A lone tryptophan sits among the strands of small nuclear ribonucleoprotein Sm D2 from Schizosaccharomyces pombe, on the surface that a nanobody faces here. All structures and binding outcomes below come from computation, not measurement.

Target sequence: MADLVDKPRSELSEIELARLEEYEFSAGPLSVLQQAVKNHDQVLINCRNNKKLLARVKAFDRHSNMVLENVKEMWTEKKRTASGKKGKAINKDRFISKMFLRGDGVVLVVRIPSA

Starting nanobody: QLQLVESGGGLVQPGGSLRLSCEASGFTFSSSDMGWYRQAPGKQRELVAYIFNDGITFYADSVKGRFTISRDNAKNTVYLQMNSLRPEDTAIYYCAKPLVRRRLTAGLYWGKGTPVTVSS

Predicted starting complex, target first:
Amino acid sequence: MADLVDKPRSELSEIELARLEEYEFSAGPLSVLQQAVKNHDQVLINCRNNKKLLARVKAFDRHSNMVLENVKEMWTEKKRTASGKKGKAINKDRFISKMFLRGDGVVLVVRIPSA
Amino acid sequence: QLQLVESGGGLVQPGGSLRLSCEASGFTFSSSDMGWYRQAPGKQRELVAYIFNDGITFYADSVKGRFTISRDNAKNTVYLQMNSLRPEDTAIYYCAKPLVRRRLTAGLYWGKGTPVTVSS
């Protein structure tokens, strides 16, 4: 299983592709999103714009477009000093009460089960 | 070949500390997020701590303030420092890396796990 996941799809047989697709759908973001909505869990989302989101999923569709609630958006910025020298990376966040996230902007979704 | 090897588990008394290590190979470590998960007997595997490739961290509420995830990109290693251990922290601890694919971006590759037992 792990060796199939790391191979390009062009190198896989039809049977291997079917097994890989079954694995991806059972462990993919749709299954994660479905459980997160059902159980009211928070999710961690890594986005293509380098933002990270901690949020609750209100709704989603088959393309991983999402309506998110109570979002903590997290990222890093490099701050320059008054002298112009490159400073330390600074962690930033902001709260967004509700937002829409396009599925094509999603890299990874990790479900955080409720305590 | 993709590989995650955990170490550092063992038996420890309540209030004690352990440091887990996970050595990674077969991928560009510095570009990958990494996570520590745990599975207690009869329970589902749960996220404990997560570190993004840029160093941003997340912790489960049950371990916040007691556990620290860190990474050393030069050594291809992610760590979990576990302090103030409690019996409910008893589990097999797994290192995990996300699998990033053109069509699907969710899924995890797991290490073999390292057992941690906290008991008096």
């Amino acid at each position: 299983m792990a060796d199939l996941v790391d191979k390009p799809r062009s190198e896989l047989s039809e049977i291997e592709l079917a097994r890989l697709e079954e694995y991806e759908f059972s462990a993919g973001p749709l299954s994660v999103l479905q459980q997160a909505v059902k159980n009211h869990d928070q999710v961690l989302i890594n986005c293509r714009n380098n933002k990270k989101l901690l949020a609750r999923v209100k709704a989603f569709d088959r393309h991983s477009n999402m309506v998110l609630e109570n979002v903590k958006e997290m990222w890093t910025e490099k701050k320059r000093t008054a002298s112009g020298k490159k400073g330390k990376a600074i962690n930033k966040d902001r709260f967004i009460s509700k937002m829409f996230l396009r599925g094509d902007g999603v890299v990874l979704v990790v479900r955080i089960p409720s305590a | 070949q993709l590989q995650l090897v955990e170490s550092g588990g063992g038996l420890v008394q309540p209030g004690g500390s352990l440091r887990l290590s996970c050595e990674a190979s077969g991928f560009t470590f510095s570009s990958s997020d990494m996570g520590w998960y745990r599975q207690a007997p009869g329970k589902q595997r749960e996220l404990v701590a997560y570190i993004f490739n840029d160093g941003i961290t997340f912790y489960a509420d049950s371990v916040k303030g007691r556990f620290t995830i860190s990474r050393d990109n030069a050594k291809n290693t992610v760590y979990l420092q576990m302090n103030s251990l409690r019996p409910e922290d008893t589990a097999i601890y797994y290192c995990a890396k996300p699998l990033v694919r053109r069509r699907l971006t969710a899924g995890l590759y797991w290490g073999k796990g390292t057992p941690v037992t906290v008991s008096s």

Residues are numbered sequentially along each chain, not by an antibody scheme.

Problem: The binder's Asp33, in CDR1, hydrogen-bonds to target Asn46, and its Phe52, in CDR2, rests against target Asn46 and Lys52. What happens with asparagine in place of Asp33 and tryptophan in place of Phe52?

Solution: The mutant is predicted to bind worse and is dropped. Trp52 adds contact with target Leu44, but Asn33 loses the hydrogen bond. Either mutation could be responsible.

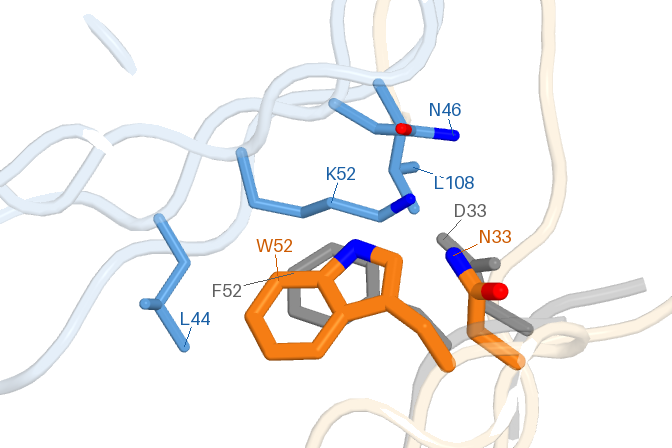
Asparagine and tryptophan (orange) in place of binder Asp33 and Phe52 (gray), with target Leu44, Asn46, Lys52 and Leu108 (blue). These views use one predicted model apiece and draw its polar contacts as dashes; the text counts only contacts that most of the models share.

Problem: In CDR3, binder Leu104 touches target Pro29. How does arginine in place of Leu104 fare?

Solution: Predicted binding is about the same, so the starting design stays. The pose shifts, and Arg104 hydrogen-bonds to the backbone of target Gly103 and Val109. Losses elsewhere, including the bond to target Asn46, may cancel these gains.

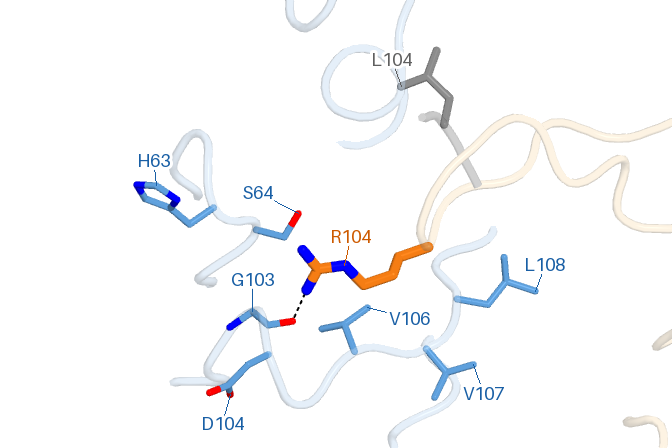
Arginine in place of binder Leu104, with target Gly103, Val106 and Val107.

Problem: Binder Arg102, in CDR3, has no lasting contact with the target. Does histidine in place of Arg102 matter?

Solution: The mutation is computed to be favorable, giving the best design so far. His102 forms no stable contact either, so the contacts leave the gain unexplained.

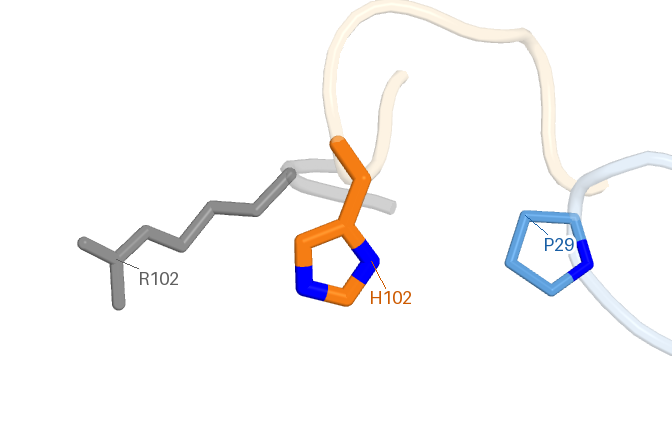
Histidine in place of binder Arg102, with target Pro29.

Problem: In the binder's CDR2, Phe52 touches target Leu44, Asn46 and Lys52, Asp54 forms a salt bridge with that lysine, and Phe58 meets target Leu54 and Ile112. What follows from tyrosine in place of Phe52, tryptophan in place of Asp54 and valine in place of Phe58?

Solution: Together they are computed to be unfavorable, and none is kept. In a shifted pose, Trp54 lies against target Lys52 and Thr76, while Val58 misses target Leu54. Lost packing and the lost charge at position 54 may both contribute, although binder Asp33 now pairs with the lysine.

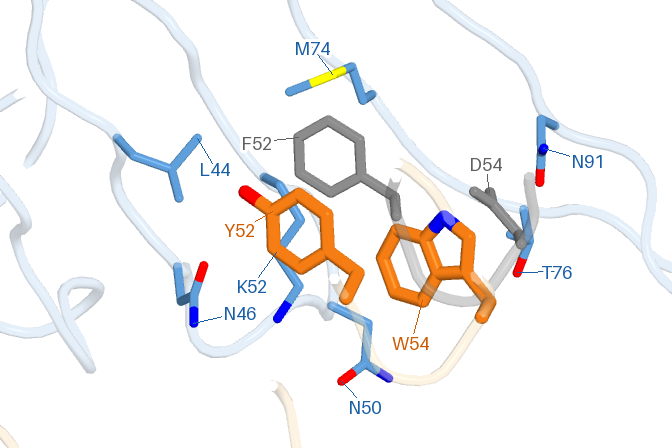
Tyrosine and tryptophan in place of binder Phe52 and Asp54, with target Leu44, Lys52 and Thr76.

Problem: Binder Phe52 still lies against target Leu44, Asn46 and Lys52. What does tryptophan in place of Phe52 do alone?

Solution: This mutant is predicted to bind far worse and is discarded. No reliable pose emerges; perhaps the larger ring fits poorly among its present neighbors.

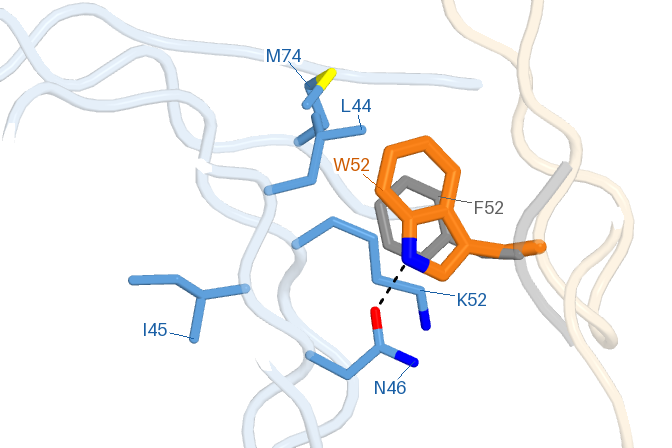
Tryptophan in place of binder Phe52, with target Leu44, Asn46 and Lys52.

Problem: Binder Leu104 touches target Leu30, Leu33 and Ser64. Its CDR3 neighbor Thr105 touches target Leu108 and hydrogen-bonds to the backbone of target Val109. What about phenylalanine in place of Leu104 and leucine in place of Thr105?

Solution: The mutant is predicted to bind slightly better, and both mutations carry forward. The pose shifts: Phe104 meets target Ser64, Val106, Val107 and Val109, pairing backbones with the last, while Leu105 meets target Val32, Leu33 and Val109. Together they probably cover this nonpolar patch more fully.

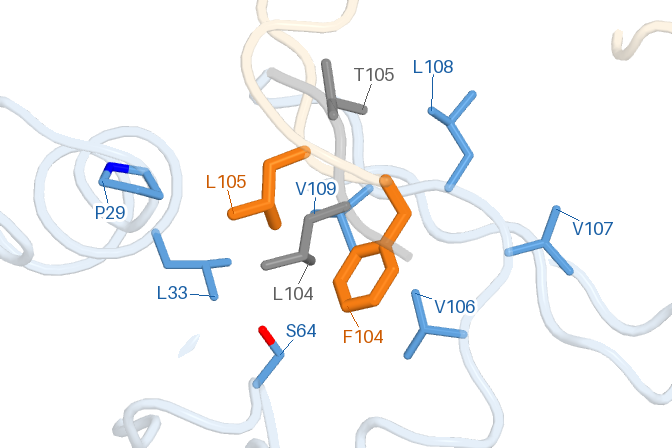
Phenylalanine and leucine in place of binder Leu104 and Thr105, with target Leu33, Ser64 and Val109.

Problem: Binder Tyr50, in CDR2, leans on target Leu44. What is the effect of isoleucine in place of Tyr50?

Solution: It is computed to be unfavorable, so tyrosine stays. The binder adopts a different pose, with Ile50 only grazing target Leu44, Leu108 and Val110. The shorter side chain may lack the necessary reach.

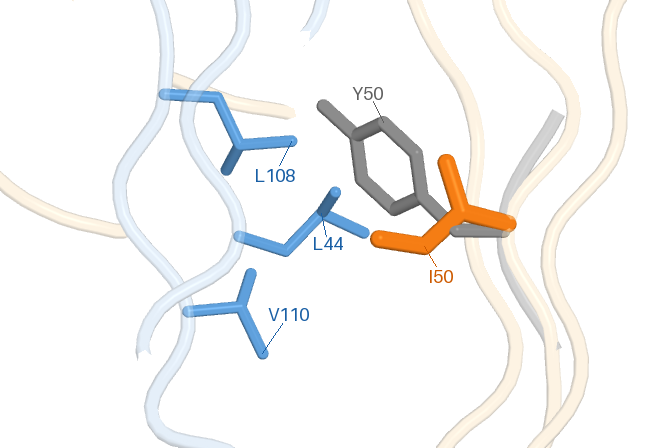
Isoleucine in place of binder Tyr50, with target Leu44, Leu108 and Val110.

Problem: Binder Phe58 now contacts target Leu54, Lys72 and Met74. How does tyrosine in place of Phe58 compare?

Solution: The mutation is computed to be roughly neutral and is not adopted. Tyr58 touches target Leu54 and Ile112, suggesting that either ring serves and the hydroxyl adds little.

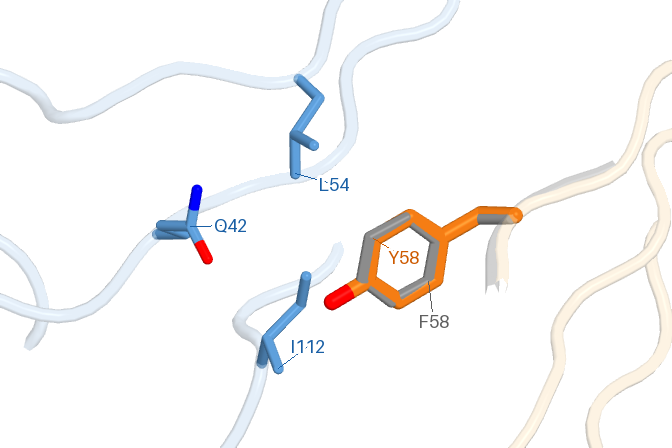
Tyrosine in place of binder Phe58, with target Gln42, Leu54 and Ile112.

Problem: In the best design so far, binder His102 rests on target Pro29. What comes of leucine in place of His102?

Solution: Far worse binding is predicted, and histidine remains. The mutant cannot be placed confidently on the target. Since histidine also outperforms arginine, its compact polar ring may suit this loop.

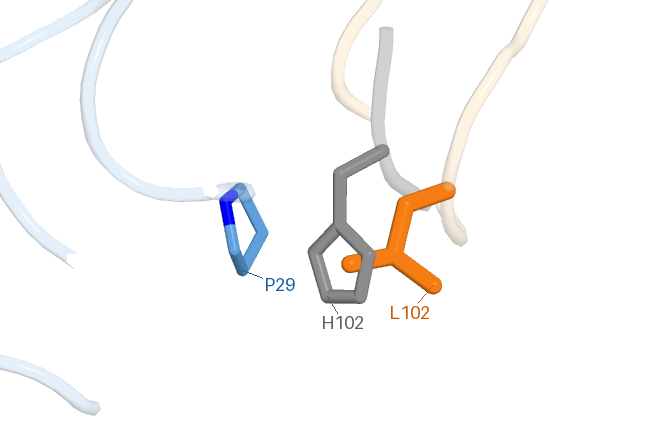
Leucine in place of binder His102, with target Pro29.

Problem: Binder Asp33 now only brushes target Asn46 and Leu108. What does isoleucine in place of Asp33 bring?

Solution: The mutant is predicted to bind worse and is set aside. Ile33 makes equally faint contact, while the pose shifts and binder Tyr50 leaves target Leu44. Aspartate may help indirectly by positioning the binder.

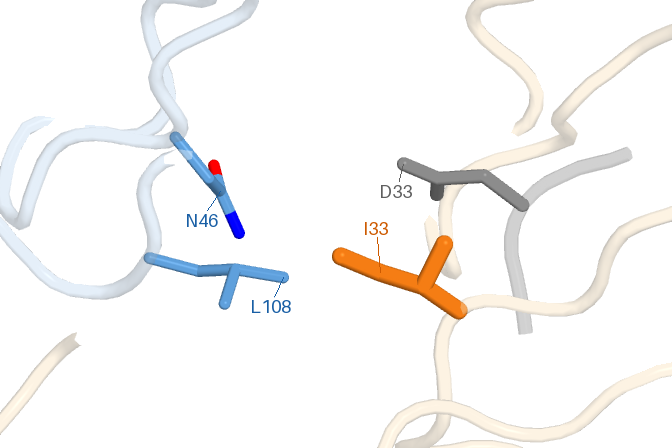
Isoleucine in place of binder Asp33, with target Asn46 and Leu108.

Problem: Binder Leu105 sits against target Val32, Leu33 and Val109. How does lysine in place of Leu105 perform?

Solution: It is computed to be strongly unfavorable, so leucine is retained. There is no dependable pose to inspect, but burying a charge among nonpolar side chains is probably costly.

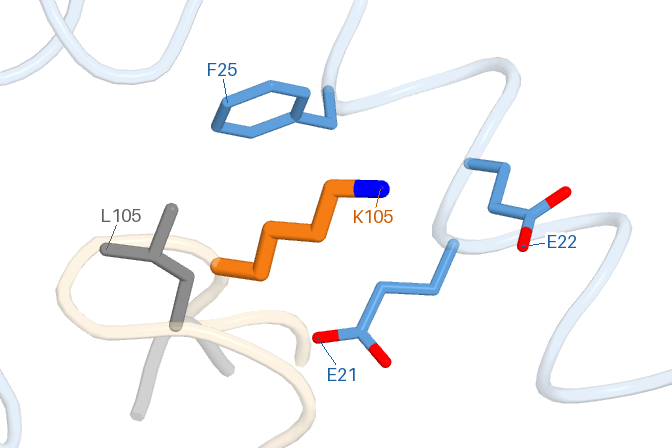
Lysine in place of binder Leu105, with target Glu21, Glu22 and Phe25.

Problem: Binder Asp54 pairs with target Lys52. What results from tyrosine in place of Asp54?

Solution: Predicted to bind far worse, this mutant is rejected. Its pose is uncertain, but tyrosine, like the earlier tryptophan, cannot form the salt bridge, which is the likely cost.

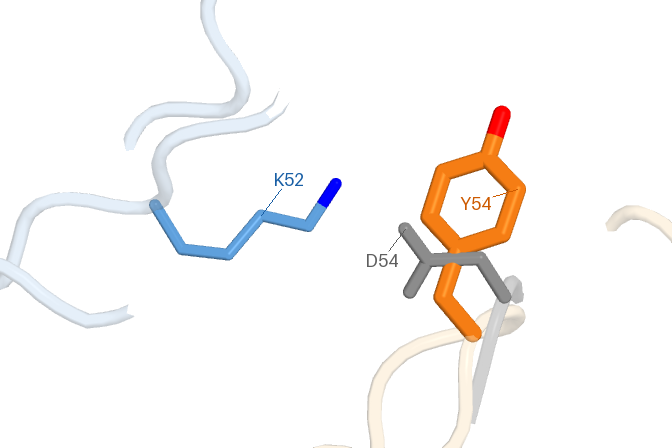
Tyrosine in place of binder Asp54, with target Lys52.

Problem: Binder Ile56, in CDR2, touches target Lys52, Trp75 and Thr76. What happens with phenylalanine in place of Ile56?

Solution: The mutant is predicted to bind better and becomes the best design so far. Phe56 keeps those contacts and adds target Met74 and Asn91, so the broad ring seems to cover the strands more completely.

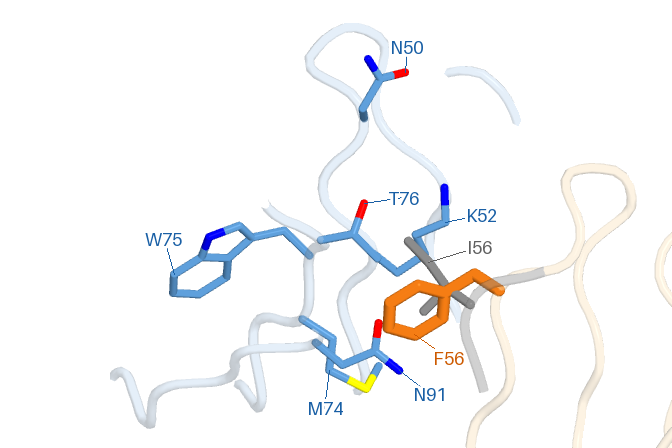
Phenylalanine in place of binder Ile56, with target Lys52, Met74, Trp75, Thr76 and Asn91.

Problem: Binder Phe52 touches target Asn46 and Lys52, binder Phe58 touches target Leu54 and Met74, and Gly107 in CDR3 skims target Val32, Val110 and Arg111. What about tryptophan in place of Phe52, tyrosine in place of Phe58 and threonine in place of Gly107?

Solution: The combination is computed to be favorable, and all three are kept. Trp52 adds target Leu44, Tyr58 keeps the same partners, and Thr107 hardly reaches the target. Binder Arg103 gains a hydrogen bond to the backbone of target His63. No single mutation can take the credit, and the earlier setbacks with Trp52 suggest that its effect depends on its surroundings.

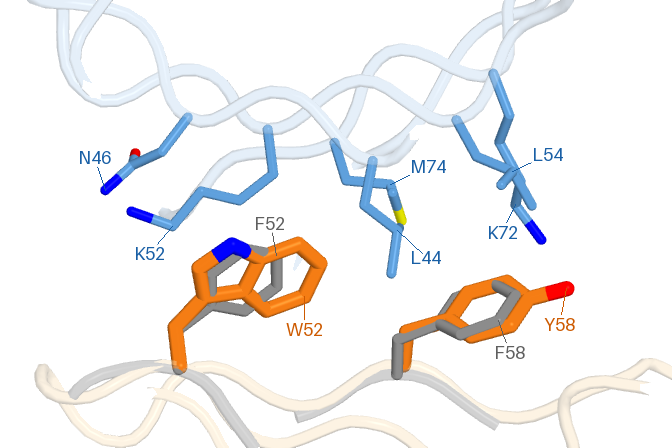
Tryptophan and tyrosine in place of binder Phe52 and Phe58, with target Leu44, Lys52, Leu54 and Met74.

This last mutant is the best overall, with a confidently modelled interface, and is predicted to bind far better than the start. It carries Trp52, Phe56, Tyr58, His102, Phe104, Leu105 and Thr107.

Final nanobody: QLQLVESGGGLVQPGGSLRLSCEASGFTFSSSDMGWYRQAPGKQRELVAYIWNDGFTYYADSVKGRFTISRDNAKNTVYLQMNSLRPEDTAIYYCAKPLVRHRFLATLYWGKGTPVTVSS

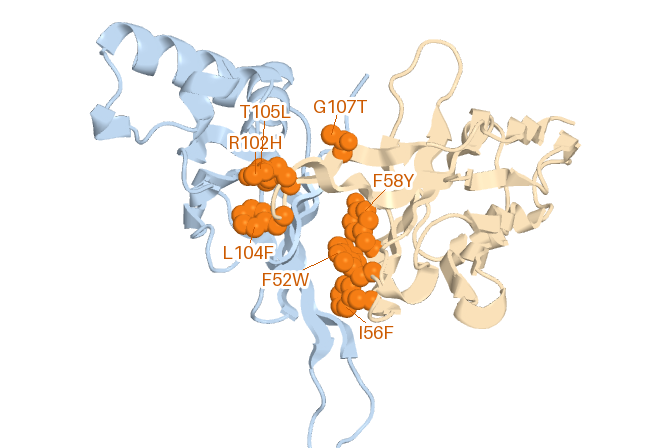
The final complex, with the target pale blue, the binder pale orange and the mutated side chains as orange spheres.

The predictions favor an interface carried by the binder's CDR2 and CDR3. In CDR2, they favor aspartate at 54 opposite target Lys52, tyrosine at 50 against target Leu44, phenylalanine at 56 beside target Met74 and Trp75, and either phenylalanine or tyrosine at 58. In CDR3, they favor histidine at 102 and nonpolar side chains at 104 and 105, with the loop's backbone bonding to target Val109 and Arg111.

They disfavor trading the binder's Asp54 for an aromatic ring, replacing its Asp33, shortening its Tyr50, or putting leucine at 102 or lysine at 105. Tryptophan at 52 is favored only in the final combination, so it is best judged together with the residues around it.